# Side-chain swaps in a minibinder against a Luteimonas CdiI protein

The binder covers a patch of helices and loops on a CdiI immunity protein domain-containing protein from Luteimonas. Acidic side chains are scattered across this surface, among tyrosines, histidines and a few small residues.

Target sequence: MSDFPALRNFLSAYFHQDWAVEHDTPGAVVDYFVEGESALQVAQLRDEIARLLEQGLDEDELAGQVRDLGSEYDPSLDGGNYQEWLRDIEERLTA

Starting minibinder, 89 residues: PSLEELREIGIKEILKSFKEKRKIAMKLIKAAKNKEEAKEVLKETRHKAVREIAELENAGILSEEDVEELQKKFNEEIREPVELVKKLQ

This is the structural model for those sequences.
Amino acid sequence: MSDFPALRNFLSAYFHQDWAVEHDTPGAVVDYFVEGESALQVAQLRDEIARLLEQGLDEDELAGQVRDLGSEYDPSLDGGNYQEWLRDIEERLTA
Amino acid sequence: PSLEELREIGIKEILKSFKEKRKIAMKLIKAAKNKEEAKEVLKETRHKAVREIAELENAGILSEEDVEELQKKFNEEIREPVELVKKLQ
């Protein structure tokens, strides 16, 4: 049972094992999703990210949840963290 | 047809489609003018596969487990095109 079905589909399908072969940056992946998906799908994803961020998880808990949802991107490799990354995604989905 | 029959047919057709996508992707990558064009082939190929899976999921035909398994199968199928793109200058 998944509490975050749209987020799971997004992370597993777009931040897949070869995402960096296809895109130059994580932001480019998000932009590609926005360009290729319906406004309804984008809104569903944004709502789920907001709901996850409101849970008050610490960084280790958040990283575990996001990895369990299928992400192959680890923002710590670029000097960031999962909370910052998810907020950046959320901001890009509102544009 | 029953839901289970629709599921079996849908999965079979998607797997067949993945093999066709691999073949087309290989041809297009080999014909690409540069690495940027080859990357675009990979992105478009994956996007089409993702949409095919999503259509059946949205119709209630596929479970979350089915989607995960199909994503793994696509990643296996597209391995050769991905490796070819990685080797381009």

All structures and binding effects here were computed, and only experiments could confirm them.

At the start, the binder's second helix lay across target Asn9, Ala13, His16, Tyr32, Gly36 and the loop-side stretch from Glu22 to Asp24. Its third helix met target Arg8, Ser12, Gln17, Asp18 and Val21. Each round made one or two swaps in the parent, the best design up to that point.

## Round 1: L42K

L42K, in the second helix, gave a far poorer predicted binder. Leu42 had rested against target Glu22, and with lysine the complex could no longer be modelled reliably. A positive charge beside a glutamate looks attractive on paper, but the site may need leucine's branched, nonpolar shape more than a charge partner.

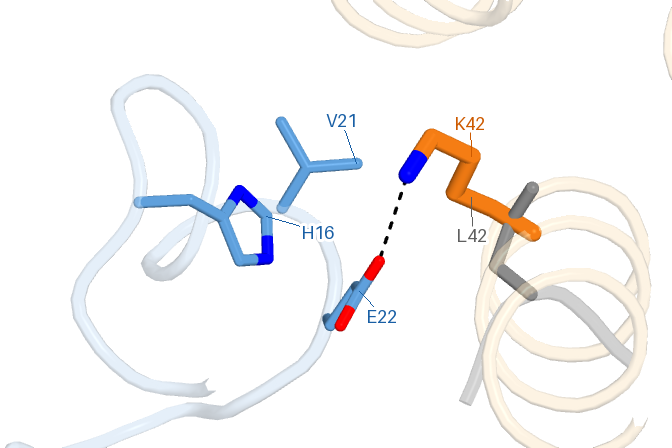
L42K near target His16, Val21 and Glu22, with the old side chain in gray, the new one in orange and target residues in blue. Only one of the repeated predictions is pictured each time, with dashes for its possible hydrogen bonds; the text goes by what most predictions agree on, which may be fewer bonds.

## Round 2: L42S and V85Q

Together, L42S and V85Q were expected to hurt badly. Binder Leu42 had leaned on target Glu22, and Val85, in the third helix, on target Val21. No dependable binding arrangement emerged once both were polar. Lost hydrophobic packing is a plausible cause, though the damage cannot be assigned to either swap.

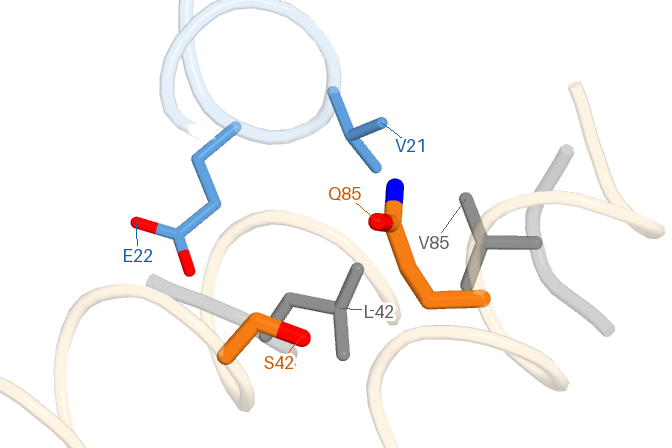
L42S and V85Q beside target Val21 and Glu22.

## Round 3: K43P

The second-helix swap K43P came out far behind in the prediction. Lys43 had lain against target Glu22, His23 and Tyr32, with a backbone hydrogen bond to Tyr32. The proline variant had no convincing placement on the target. Proline lacks both lysine's reach and the amide hydrogen a helix needs, so it probably removed contacts and disturbed the helix at once.

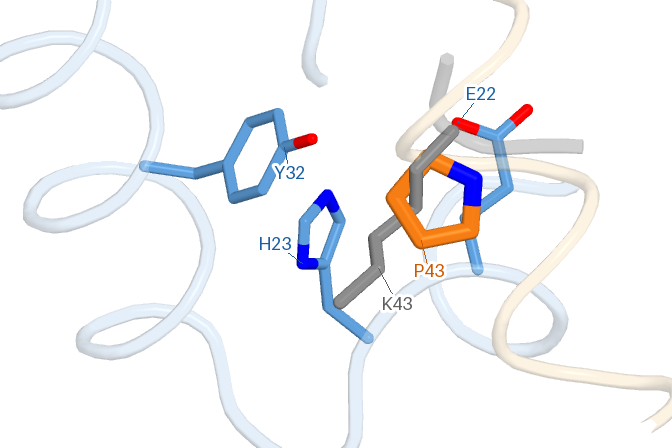
K43P with target Glu22, His23 and Tyr32.

## Round 4: H47N and V82N

Pairing H47N with V82N was computed to be highly unfavorable. In the parent, His47 in the second helix touched target Gly36, while Val82 in the third sat against target Asp18 and Val21. With both replaced, the binder's position became uncertain. Asparagine is polar and a weak helix former, which could have mattered at either site.

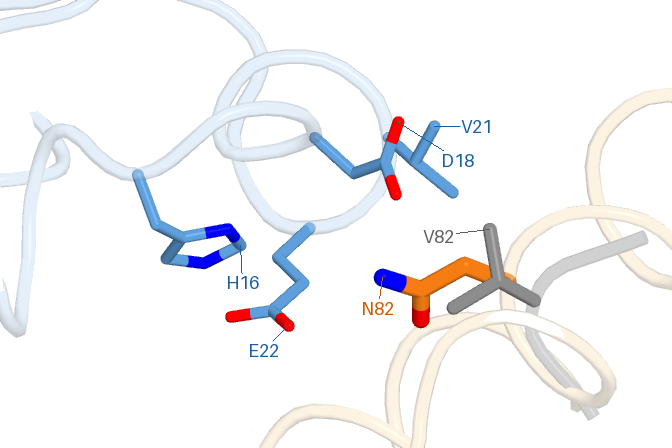
V82N among target His16, Asp18, Val21 and Glu22.

## Round 5: R46Q

With R46Q, the design was expected to be a much weaker binder. From the middle of the second helix, Arg46 had packed against target His16, hydrogen-bonded to it and formed a salt bridge with target Glu22. Glutamine yielded no trustworthy complex. Being shorter and neutral, it presumably could not tie those target residues together as arginine did.

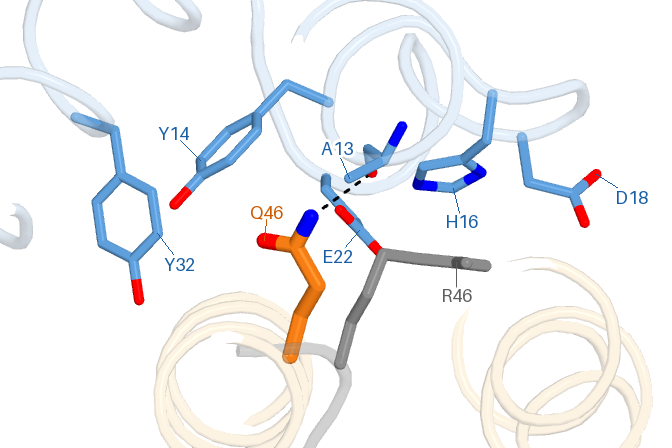
R46Q surrounded by target Ala13, Tyr14, His16, Asp18, Glu22 and Tyr32.

## Round 6: K39R

K39R left predicted binding about level, and the parent was kept. Like lysine, arginine at this early position in the second helix formed a salt bridge with target Asp24. It also touched target His23 and hydrogen-bonded to the backbone of Val21, Glu22 and His23. These additions brought no clear gain, perhaps because they merely replaced interactions with water.

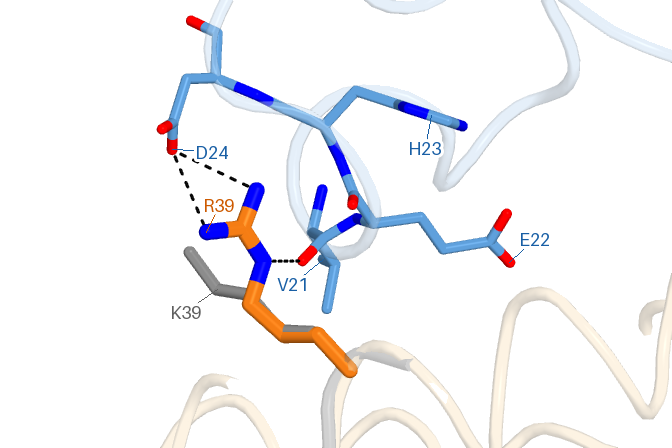
K39R next to target Val21, Glu22, His23 and Asp24.

## Round 7: V85I

V85I produced a poorer predicted binder. Both side chains, near the end of the third helix, made contact with target Val21, so the contacts do not explain the loss. Isoleucine's extra carbon may simply have fitted less comfortably.

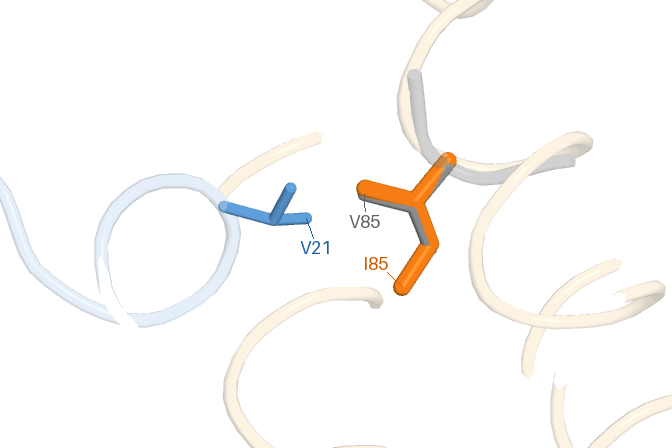
V85I opposite target Val21.

## Round 8: K43Y and V67E

The combination of K43Y and V67E came out behind in the prediction. Binder Tyr43 still covered target Glu22, His23 and Tyr32, but the backbone hydrogen bond to Tyr32 was gone. Position 67, in the third helix, only grazed target Asn9 before and after. Binder Glu36 also came close to target Asp24, pairing like charges. Any of these changes could have contributed.

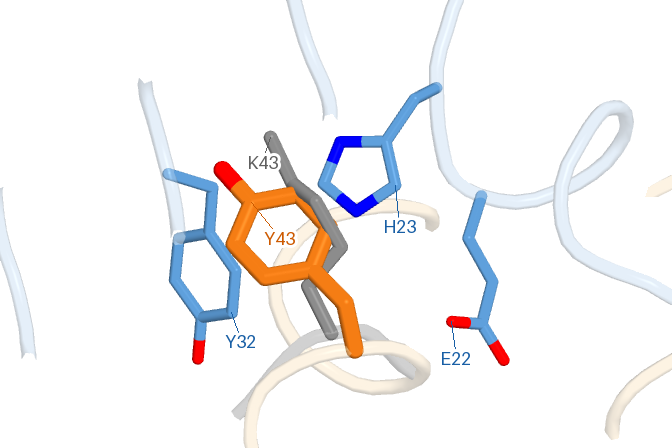
K43Y against target Glu22, His23 and Tyr32.

## Round 9: V50F

V50F was computed to be favorable and became the new parent. Phenylalanine, like valine, pressed on target Ala13 from the second helix. Alanine's small side chain leaves room above it, and the ring probably buried more nonpolar surface there. The gain came even though binder Glu36 approached target Asp24 here too, so that repulsion alone was unlikely to explain the previous round.

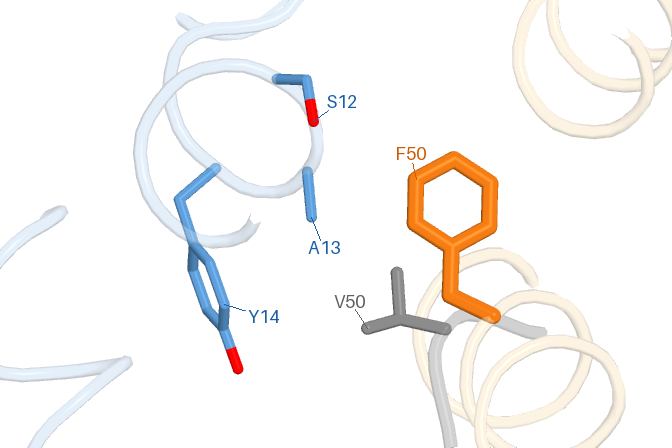
V50F over target Ser12, Ala13 and Tyr14.

## Round 10: L42Y

L42Y was expected to hurt severely. Leucine's contact with target Glu22 gave way to a complex that could not be placed with confidence. Tyrosine is bulkier and has a polar tip. Considered alongside lysine and serine, it suggested that binder position 42 prefers a compact, wholly nonpolar side chain.

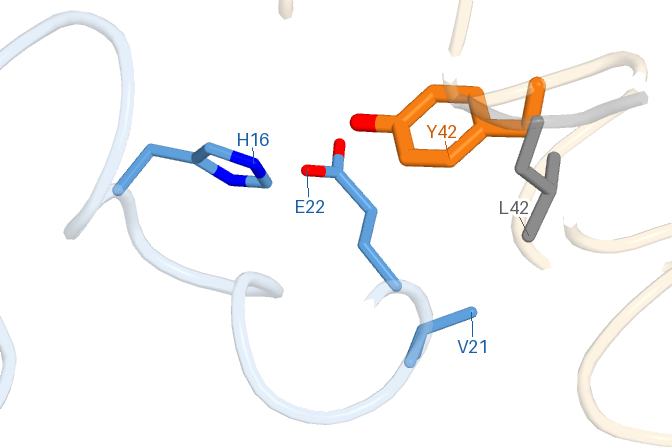
L42Y near target His16, Val21 and Glu22.

## Round 11: E68D

The prediction hardly moved with E68D, and the swap was not kept. Both acids, in the third helix, formed a salt bridge with target Arg8. The flexible arginine could apparently accommodate a partner one carbon shorter.

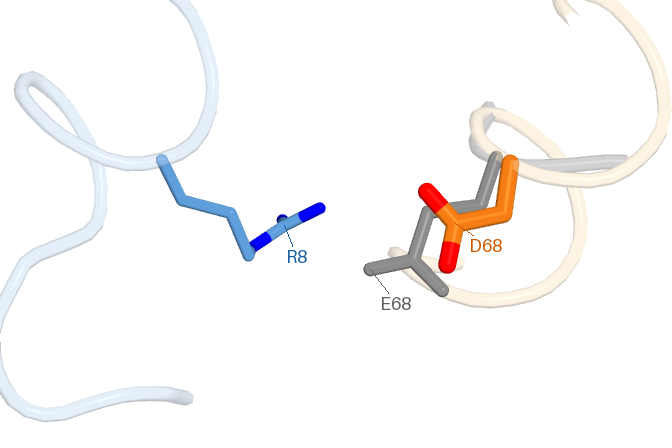
E68D facing target Arg8.

## Round 12: K19P and H47R

Combining K19P and H47R gave a better predicted binder, and both swaps were carried forward. Position 19, in the first helix, had no lasting contact with the target in either form. In this parent, binder His47 only brushed target Tyr14, Tyr32, Gly36 and Glu37.

Arg47 reached further, lying against Tyr32 and Gly36, hydrogen-bonding to Tyr14 and the Tyr32 backbone, and forming a salt bridge with target Glu35. A long hydrogen-bond donor suits such an oxygen-rich site. Arginine is therefore the likelier source of the gain, but neither swap was tested alone.

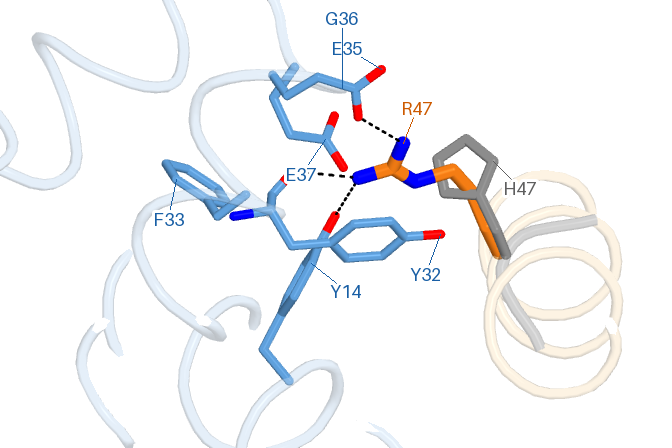
H47R among target Tyr14, Tyr32, Phe33, Glu35, Gly36 and Glu37.

## Round 13: A54F

A54F was expected to make a stronger binder, and it joined the parent. Ala54 had made no consistent contact with the target, whereas Phe54 settled onto target Asn9 and Ala13. Sitting one helical turn beyond binder Phe50, it probably extended the same nonpolar patch across a gap that alanine had left open.

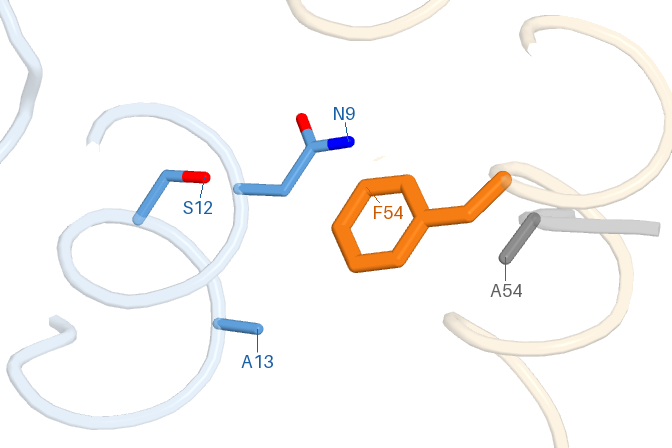
A54F above target Asn9, Ser12 and Ala13.

## Round 14: L42F

With L42F, the design fell behind in the prediction. Phenylalanine kept the contact with target Glu22. Elsewhere, binder Arg46 gained a salt bridge with target Asp18, while binder Val82 lost touch with target Val21. The larger ring may have nudged the neighboring packing out of place. This was the mildest setback at position 42, consistent with a need for both nonpolar character and a leucine-like size.

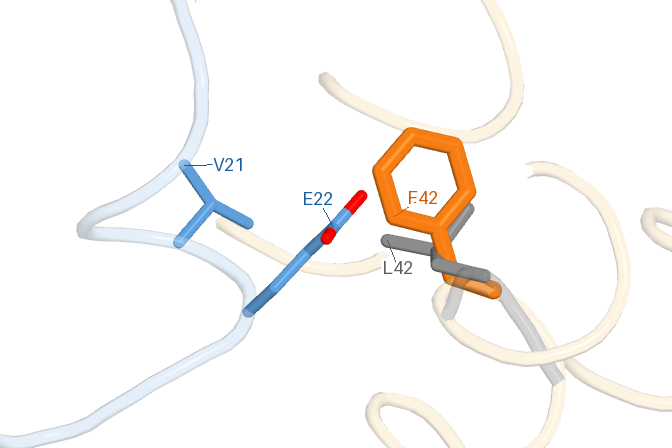
L42F beside target Val21 and Glu22.

## Round 15: F54Y and R79Y

Making F54Y and R79Y together was computed to be unfavorable. Binder Tyr54 stayed on target Asn9 and Ala13 and added a hydrogen bond to the Asn9 backbone. In the third helix, Tyr79 gave up arginine's salt bridge with target Asp18 and found no stable partner. Binder Lys39 also gained contact with target Glu22. The missing bridge or the cost of burying a hydroxyl could explain the decline, and this round could not separate them.

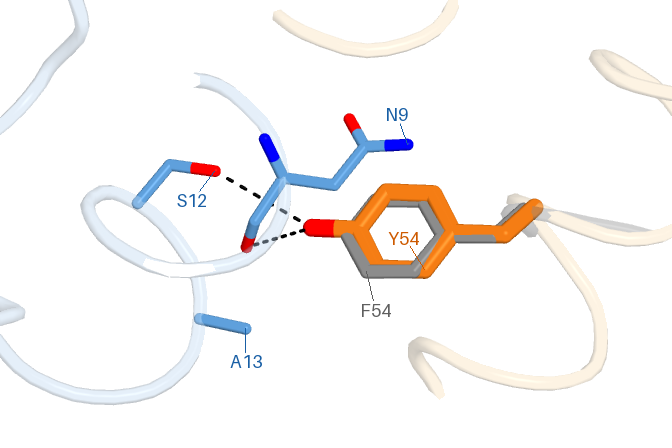
F54Y with target Asn9, Ser12 and Ala13.

## Round 16: E44R and R79H

E44R with R79H came out roughly even in the prediction, so the parent stood. Glu44, in the second helix, had hydrogen-bonded to target Tyr32, including through backbone, whereas Arg44 scarcely reached it. Binder Lys43 lost its backbone bond to Tyr32 as well, and His79 did not keep the bridge to target Asp18.

The contacts do not explain why so little changed. Those links may be dispensable, or removing an acid near this acidic target may have offset their loss. Either way, the previous decline cannot safely be blamed on the bridge alone.

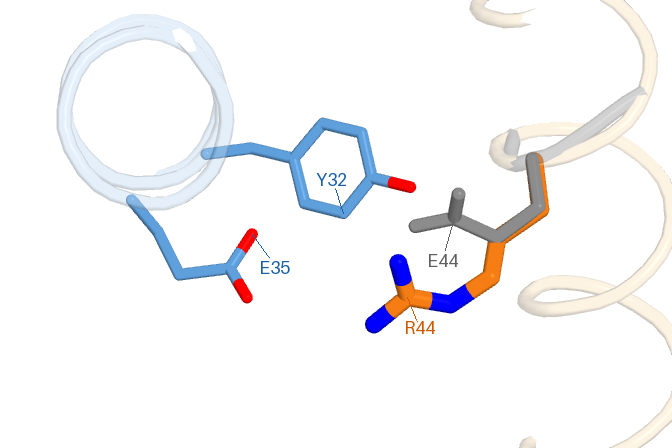
E44R near target Tyr32 and Glu35.

## The resulting design

The best design was the one from round 13, carrying K19P, H47R, V50F and A54F. It was a far better predicted binder than the start, with a confidently modelled interface.

Final sequence: PSLEELREIGIKEILKSFPEKRKIAMKLIKAAKNKEEAKEVLKETRRKAFREIFELENAGILSEEDVEELQKKFNEEIREPVELVKKLQ

In its final model, binder Arg47 kept its contacts with target Tyr14, Tyr32 and Gly36, although the bridge to Glu35 did not appear. Among unchanged binder residues, Arg51 paired with target Glu37, and Glu64, in place of Glu68, paired with target Arg8.

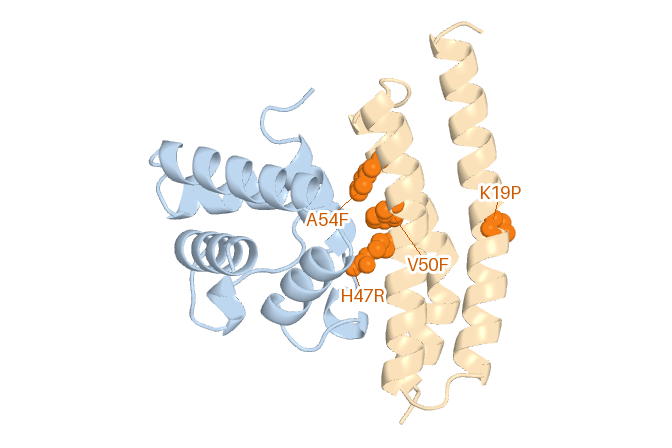
The whole final complex, with the target in pale blue, the binder in pale orange and side chains that differ from the start as orange spheres.

## What this target wants from a binder

The predictions favor a second helix that presents Leu42 to target Glu22, Lys43 to target Tyr32, and Arg46 to target His16 and Glu22. Further along, they favor phenylalanines at binder positions 50 and 54, covering target Ala13 and Asn9. Arginine at 47 appears to suit the target's Tyr14 and Tyr32, although it was only tested together with Pro19.

On the third helix, the modelled preference is for valine at 85 against target Val21 and, less certainly, at 82. Lysine or arginine served about equally at binder position 39, as did either acid at 68.

The predictions argue against polar or bulky replacements for Leu42, proline at 43, glutamine at 46 and isoleucine at 85. Extra hydrogen bonds alone did not ensure a computed gain, and the clearest single-swap improvements came from placing nonpolar rings over target Ala13.